# An antibody Fv against an HK97 gp10 family phage protein

A strand cysteine marks this site on an HK97 gp10 family phage protein from Nitrososphaerota. The starting antibody Fv pairs with it backbone to backbone through CDR-H3, while other loops reach the neighbouring helices. All structures and outcomes here are computed, and no experiment supports them.

Target (possibly one domain of the protein): MKGLDDELGPLLNKLEKKIKRRRLEKNKRKEMELVPEKGFSEICEKIILPVMVEYKKFLETKEESVLLNCAIEKSQQLVKGITFELKDSNPISNYRARRITFFPRDGRVHIFEEGTLGDAHPIEASYAKNEITEELVRKRLTGLIKEYVDKLLNSLK

Starting Fv: VH: QVQLLESGGKLVKPGGSLRLSCAASGFTFSNYDMIWIRQAPGKGLEWISYINGDGSETIYADSLMGRFTISRDNAKNSLYLQMNSLRTEDTAVYYCARESGSSSDRWITILLGLHWGQGTLVTVSS VL: DIVMTQSPLSLPVTPGEPASISCRSSQSLLVNNVFNAFEWYLQKPGQSPQLLIYLATYRDSGVPDRFSGSGSGTDFTLKISRVEAEDAGVYYCMQDLEFPYTFGGGTKVEIK

Here is the predicted structure of the unmutated complex.
């Protein structure tokens, strides 16, 4: 056993590290130009994330799947963006995921809403940091869900 | 409404094999990563294996030494653990559990904890 | 591997009195200054673990408000403001920042 570990252990460890790296890369998104800014992490922690968690927990009681993610700036430990993604529950068809991302740019908070299956009408808006309120986040998530439901209902006709 | 029901635990002799199953309901199974956790009698909790939603990635605790295989059948809403070359130290309650997402190179998934199954007891004894 | 150190190991409590459980991780669990990859579970006698607190401070649905989680980084605390008989069991902390996910050694809460 010691001889096998000496011979194969380093190779198996290298394989494990590659598998972990590949898993992390698999979740890459269509890249937006994301730069961290001061104060955005606090807005995420205190305003955006609590609302996103509430909506995720609610939607999962209705068997809808939600993925929450955030981007990392390794050198500064600052959030570049935070994403709420509705995933289609239909395992046979192409997913009609809907995604909304909050990210900082030029001292403002931008909101980018998109579909993942070639939706031709992405939405982008920007707000002052003090305009990012719980009410605004609720309005945007509710709008995302309504649009998603409306498209699903029309596709089942 | 999320439910996870493990089965297949029983008494097995050392060196034997056993396959555990976990039936899932109340959620879209293929959208969630799954794990196995075990608890030896009177001991703490040990994570042992992970599989992602489409089954393309698996990770195992080093302590398993390649003896266990995690798999899933998304058409049957089922998670499996194939256990080979069983040892007395593998005696434990085995839990399946659901994660709430997966991580990436640029994106850290925000995980909201685990939903646990009921557990199934595996006893490895002469 | 991230080591999770729980204290106390055993906590006898009189009904109606407060209880406090500590958990320390060997490295920071704070992600992007936004959230902590940290949970509390309760395992009642003969049952599987059940989620109490996720992201260090969020109560799971149906968990009574007498439970509260606090802390960030490496030091975390679970408080029960007034312990009830159904709160008996073993409490575990867990980190899900990286594999292997690791748990504290457990705190057995006993009602006297």
């Amino acid at each position: 056993m010691k001889g096998l570990d000496d011979e194969l252990g380093p190779l198996l460890n290298k394989l494990e590290k590659k598998i972990k790296r590949r898993r992390l890369e698999k979740n890459k998104r269509k890249e937006m130009e994301l730069v961290p800014e001061k104060g955005f992490s606090e807005i995420c922690e205190k305003i955006i994330l609590p609302v996103m968690v509430e909506y995720k927990k609610f939607l999962e009681t209705k068997e809808e799947s939600v993925l929450l993610n955030c981007a990392i700036e390794k050198s500064q430990q600052l959030v570049k963006g935070i994403t709420f993604e509705l995933k289609d529950s239909n395992p046979i068809s192409n997913y009609r995921a809907r995604r909304i991302t909050f990210f900082p740019r030029d001292g403002r908070v931008h909101i980018f809403e998109e579909g993942t299956l070639g939706d031709a009408h992405p939405i982008e808006a920007s707000y002052a940091k003090n305009e990012i309120t719980e009410e605004l986040v609720r309005k945007r998530l509710t709008g995302l869900i309504k649009e998603y439901v409306d498209k699903l209902l029309n596709s089942l006709k | 409404q999320v439910q996870l029901l493990e089965s297949g635990g029983k008494l097995v002799k050392p060196g034997g094999s056993l396959r555990l199953s976990c039936a899932a309901s109340g959620f879209t199974f293929s959208n969630y990563d799954m794990i196995w956790i075990r608890q030896a009698p009177g001991k703490g909790l040990e994570w042992i294996s992970y599989i992602n939603g489409d089954g393309s990635e698996t990770i195992y605790a080093d302590s398993l030494m390649g003896r266990f295989t995690i798999s899933r059948d998304n058409a049957k809403n089922s998670l499996y653990l194939q256990m080979n070359s069983l040892r007395t130290e593998d005696t434990a309650v085995y839990y399946c559990a659901r994660e709430s997402g997966s991580s990436s190179d640029r994106w850290i998934t925000i995980l909201l904890g685990l939903h646990w199954g009921q557990g199934t007891l595996v006893t490895v004894s002469s | 591997d991230i080591v999770m150190t729980q204290s106390p190991l055993s906590l006898p409590v009189t009904p109606g009195e407060p209880a406090s459980i500590s958990c320390r991780s060997s490295q920071s669990l704070l992600v992007n200054n936004v959230f902590n990859a940290f949970e509390w579970y309760l395992q009642k006698p003969g049952q599987s673990p059940q989620l109490l607190i996720y992201l260090a401070t969020y109560r799971d649905s149906g968990v009574p408000d007498r439970f509260s989680g606090s802390g960030s980084g490496t030091d975390f605390t679970l408080k029960i403001s007034r312990v009830e008989a159904e709160d008996a069991g073993v409490y575990y902390c867990m980190q899900d920042l990286e594999f292997p996910y690791t748990f504290g050694g457990g705190t057995k809460v006993e009602i006297k």

H: and L: mark the antibody's heavy and light chains, numbered sequentially, and unprefixed residues belong to the target. Each design is made from, and compared with, the incumbent, the best design so far.

## The E60 helix and its surroundings

H:Y32, in CDR-H1, hydrogen bonds to E60 and rests against S65. Is H:Y32R predicted to favour binding or disfavour it?

It favours it, and this design becomes the incumbent. The arginine forms a salt bridge with E60, which H:R98 also engages. That pairing probably outweighs the cost of bringing a positive charge near K56.

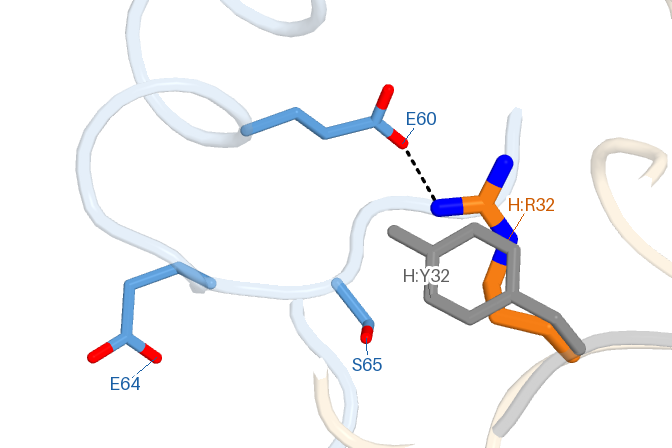
H:Y32R beside E60, E64 and S65, with the old side chain in gray, the new one in orange and target residues in blue. Here and below, any dashes link polar atoms that lie close in one sampled model; the text follows the consensus of the predictions, so the two can differ.

L:L30, in CDR-L1, has no stable target contact, while L:D60, in CDR-L2, forms a salt bridge with K57. Does L:L30F/L:D60Y weaken predicted binding?

Yes, greatly. The phenylalanine reaches E45, but the tyrosine leaves the interface and H:L112 loses touch with K57. Although L:Y54 gains a hydrogen bond to K57, losing the salt bridge is a plausible cause. Neither mutation is tested alone.

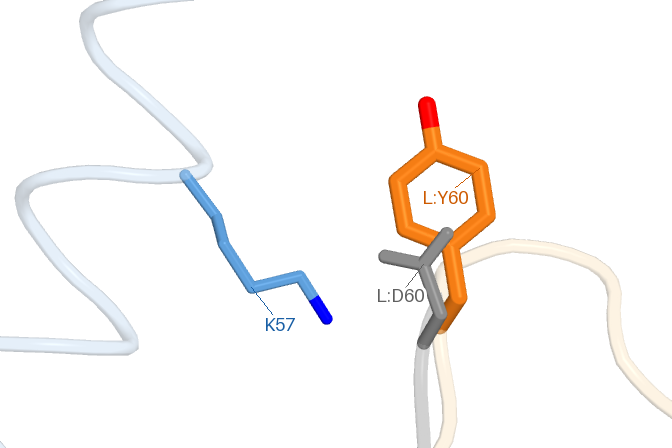
L:D60Y near K57.

H:L112, in CDR-H3, lies against V53, K56 and K57, and L:L30 is still clear of the target. With H:L112Q/L:L30F, the design and the incumbent should bind about equally: true or false?

False; the design is predicted to bind far worse. Glutamine keeps only K56, phenylalanine again meets E45, and the H:R32–E60 and L:D60–K57 salt bridges disappear. A polar amide may suit this greasy surface poorly, but L:L30F could share the blame.

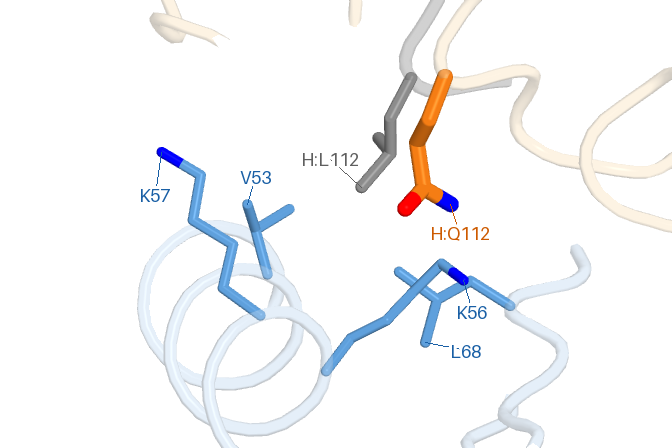
H:L112Q among V53, K56, K57 and L68.

## CDR-L1, CDR-H1 and the base of CDR-H3

L:V34, in CDR-L1, nestles against S41, C44 and V79. Would L:V34H favour binding in the model, or disfavour it?

It strongly disfavours it. The complex can no longer be placed with confidence, so the new contacts are unknown. A larger, more polar ring probably fits badly where a compact valine sits.

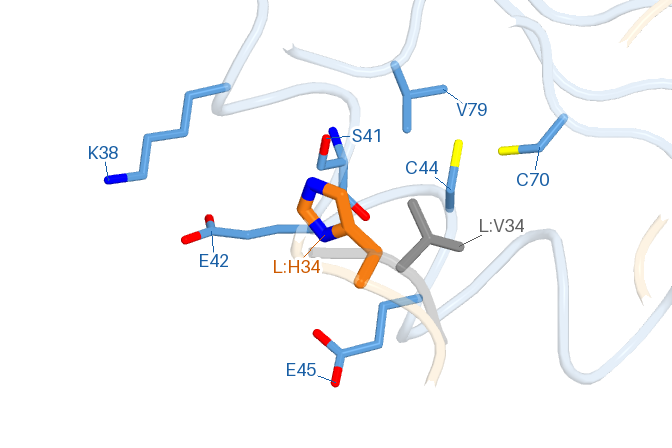
L:V34H near S41, C44, E45 and V79, with the two designs superposed.

H:N31, in CDR-H1, hydrogen bonds to S65 and touches both S65 and K87. Is H:N31G expected to weaken binding?

Yes, severely. Glycine holds no lasting contact, and H:I110 also loses N69. The asparagine's amide seems to secure this edge of the interface, and glycine may loosen the loop as well.

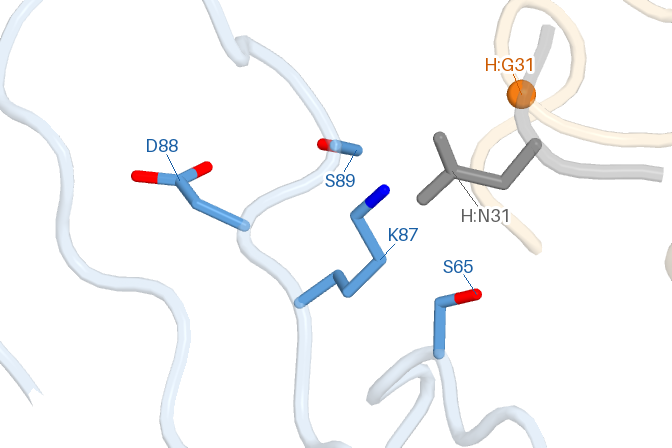
H:N31G beside S65, K87, D88 and S89.

H:L112 covers V53, K56 and K57, and L:V34 covers S41, C44 and V79. Is it true that H:L112G/L:V34A binds about as well as the incumbent?

No; its predicted binding is much poorer, and no reliable pose emerges. Trimming both side chains presumably removes too much nonpolar surface, though their shares cannot be separated.

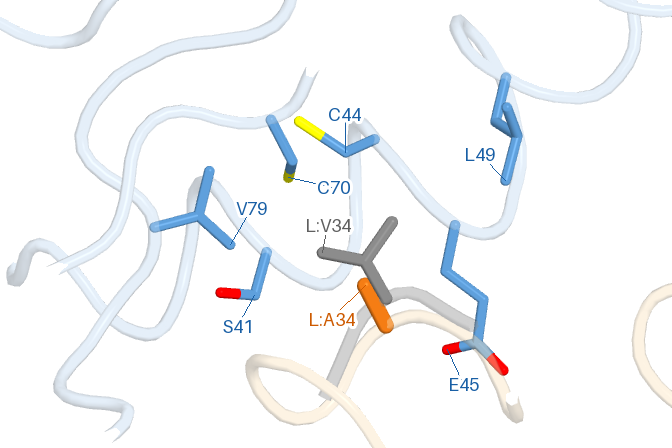
L:V34A near S41, C44, L49 and V79, with the two designs superposed.

H:L112V shortens that same leucine on V53, K56 and K57. Does the prediction count this for binding or against it?

Against it. Valine still touches both lysines and gains a backbone hydrogen bond to K57, but no longer reaches V53. The glutamine variant misses V53 too, suggesting that this position needs leucine's length and nonpolar character together.

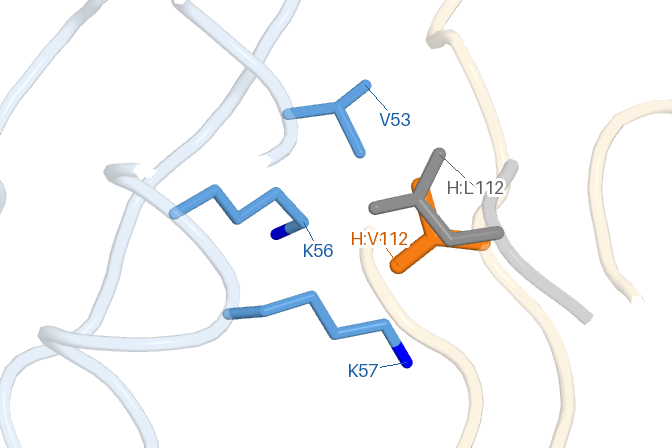
H:L112V beside V53, K56 and K57.

L:N32, in CDR-L1, lies along I72, Q77, L78 and V79. It hydrogen bonds to the L78 backbone and, through its own backbone, to S41. Does L:N32G weaken modelled binding?

No, it strengthens it, and this design takes over as incumbent. The glycine backbone keeps the bond to S41 and adds one to Q77, while L:V31 meets I72 and L:F35 meets L49. Removing the side chain probably lets the loop settle closer.

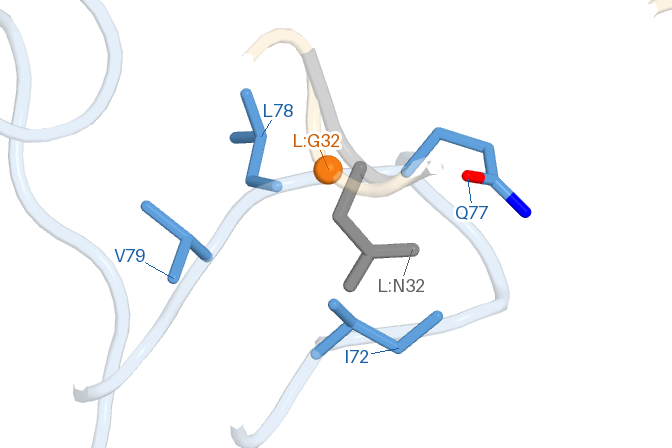
L:N32G near I72, Q77, L78 and V79, with the two designs superposed.

## CDR-H3 and its neighbours

H:S103, in CDR-H3, grazes R23, and L:Y58, in CDR-L2, leans on P50 and V53. True or false: H:S103D/L:Y58K leaves binding about the same?

False; computed binding is far worse. Neither new residue holds a contact, and the pose shifts. Exchanging an aromatic ring for a charge over a nonpolar patch is the likelier cause, but the aspartate cannot be excluded.

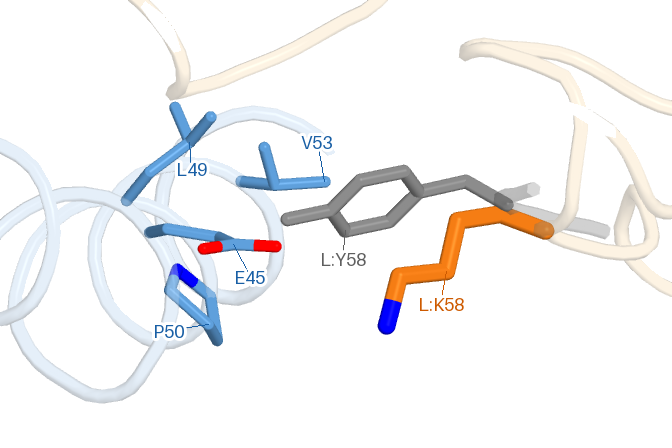
L:Y58K near E45, L49, P50 and V53.

H:Y50, in CDR-H2, touches R23 and hydrogen bonds to it. Should H:Y50H favour binding or disfavour it?

Neither, the prediction suggests, so the incumbent stays. The shorter histidine loses R23 at no evident cost, which implies that this outlying contact contributes little.

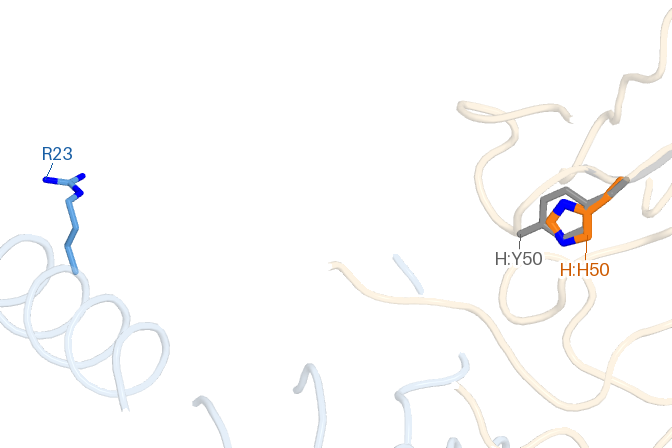
H:Y50H near R23.

H:I108, in CDR-H3, pairs backbone to backbone with C70 and rests its side chain on I72. Does H:I108Y weaken binding?

No, predicted binding looks unaffected, and the mutation is not kept. Tyrosine preserves both interactions and also reaches R23 and L24. The backbone pairing probably matters more than the added surface.

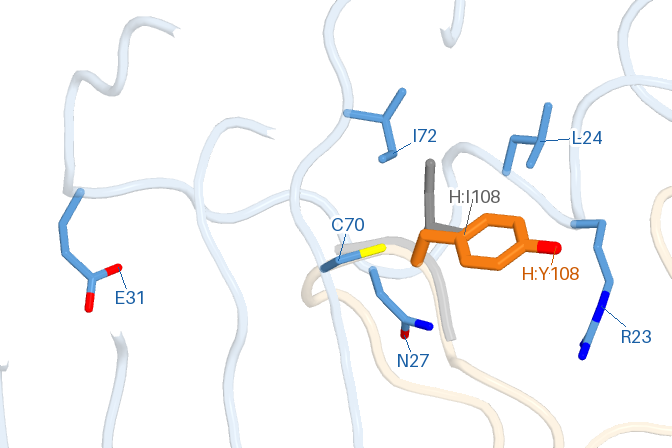
H:I108Y among R23, L24, C70 and I72.

H:R106, also in CDR-H3, only brushes E31. With the charge reversed by H:R106E, the design matches the incumbent: true or false?

True, they are predicted to bind about equally, and arginine stays. The glutamate skims C70 and A71 instead, while the H:N31–K87 and L:F35–L49 contacts lapse. Charge at this lightly engaged position appears unimportant.

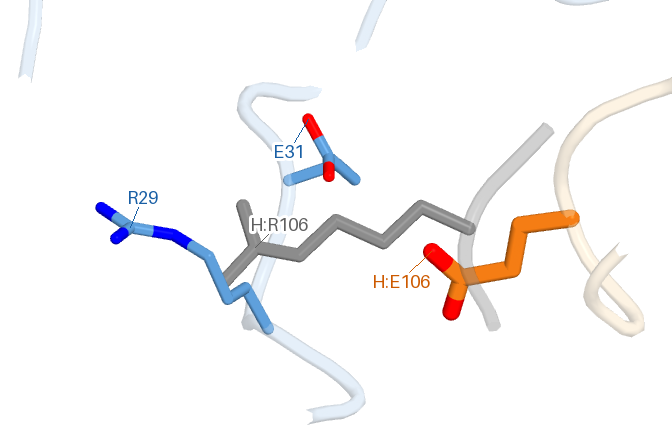
H:R106E near R29 and E31, with the two designs superposed.

L:Y54, a framework residue, sits against V53 and K57. Does L:Y54M help or hinder modelled binding?

Neither, it seems, and it is not adopted. Methionine retains K57 but gives up V53. With H:L112 and L:Y58 also covering V53, the tyrosine's contribution may be dispensable.

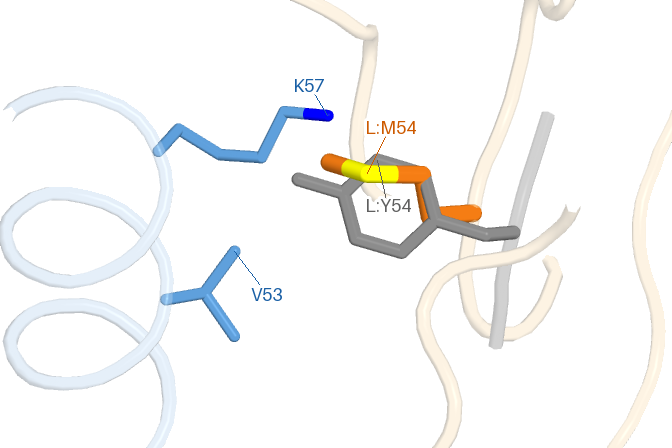
L:Y54M beside V53 and K57.

In CDR-H3, H:S104 barely reaches N27 and N69. H:I110 sits among L49, L68, N69, C70 and I82 and pairs with the L68 backbone. Does H:S104E/H:I110S weaken binding?

Yes, predicted binding falls sharply, and the pose becomes too uncertain to read. A small polar serine would leave the hydrophobic pocket unfilled. That is the likelier explanation, although the new glutamate may contribute.

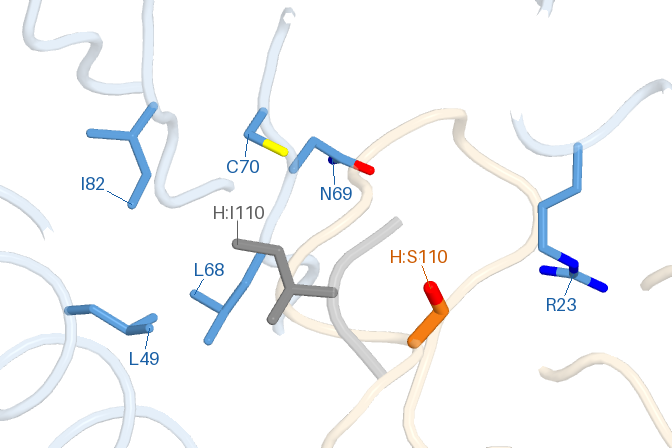
H:I110S near L49, L68, C70 and I82, with the two designs superposed.

## CDR-L1 and the rim of the site

L:V34 now contacts S41, C44, E45, L49 and V79. Is it true that L:V34R binds about as well as the incumbent?

No; it is expected to bind far worse. Arginine gains a salt bridge with E45 but abandons C44, L49 and V79. The pose shifts, and L:G32 loses its bond to S41. Together with the histidine result, this suggests that a compact nonpolar fit matters more here than a polar partner.

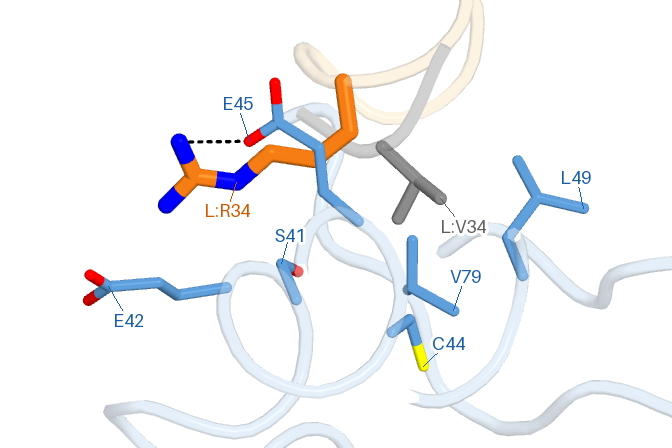
L:V34R among S41, E42, C44, E45, L49 and V79.

H:E57, in CDR-H2, makes glancing contact with K26. Is H:E57S predicted to favour binding or disfavour it?

Neither, apparently, so the incumbent stands. Serine has no persistent contact, and L:F35 slips off L49. The glutamate is probably too loosely paired with K26 for its charge to count.

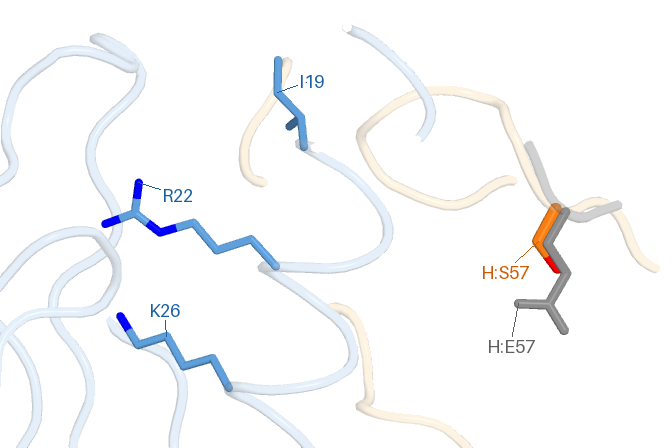
H:E57S near I19, R22 and K26.

H:L111, in CDR-H3, just touches R23, and L:E98, in CDR-L3, just touches R21. Does H:L111N/L:E98Q weaken predicted binding?

No, it strengthens it, and both mutations are kept. Neither new side chain engages the target steadily, but the pose shifts: L:N33 gains a hydrogen bond to the Q77 backbone, and L:F35 leaves L49. These contacts do not clearly explain the gain, and neither mutation can be credited alone.

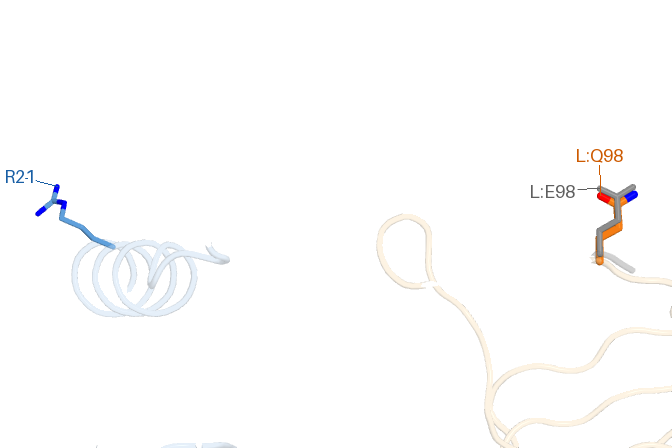
L:E98Q near R21.

## What this target wants

The best design carries H:Y32R/H:L111N/L:N32G/L:E98Q. It has a confidently modelled interface and is predicted to bind far better than the starting Fv.

Its sequence: VH: QVQLLESGGKLVKPGGSLRLSCAASGFTFSNRDMIWIRQAPGKGLEWISYINGDGSETIYADSLMGRFTISRDNAKNSLYLQMNSLRTEDTAVYYCARESGSSSDRWITINLGLHWGQGTLVTVSS VL: DIVMTQSPLSLPVTPGEPASISCRSSQSLLVGNVFNAFEWYLQKPGQSPQLLIYLATYRDSGVPDRFSGSGSGTDFTLKISRVEAEDAGVYYCMQDLQFPYTFGGGTKVEIK

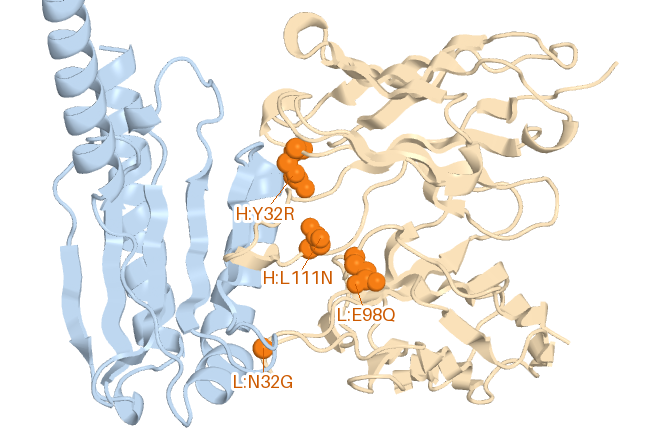
The final complex, with the target in pale blue, the binder in pale orange and side chains that differ from the start as orange spheres.

The predictions favour a CDR-H3 that pairs with the strand at L68 and C70, through the backbones of H:I110 and H:I108. Position H:108 accepts isoleucine or tyrosine, while H:110 appears to need a sizeable hydrophobic side chain for the pocket lined by L49, L68 and I82. H:W107 and H:T109 also contact this strand, but their importance is untested.

On the helices, the predictions favour leucine at H:112 over V53 and valine at L:34 against C44 and V79. Glycine suits L:32, where the backbone does the bonding. Around E60 and S65, they favour arginine at H:32 and asparagine at H:31. L:D60 opposite K57 and L:Y58 on P50 look worth keeping, though each is changed only alongside another mutation.

The changes to avoid are bulky polar or charged residues at L:34, a shorter side chain at H:112 and glycine at H:31. L:L30F is suspect but never isolated. The substitutions tried at H:50, H:57, H:106 and L:54 make little predicted difference. Overall, the models reward close nonpolar fit and backbone hydrogen bonds, with salt bridges helping where they leave that fit intact.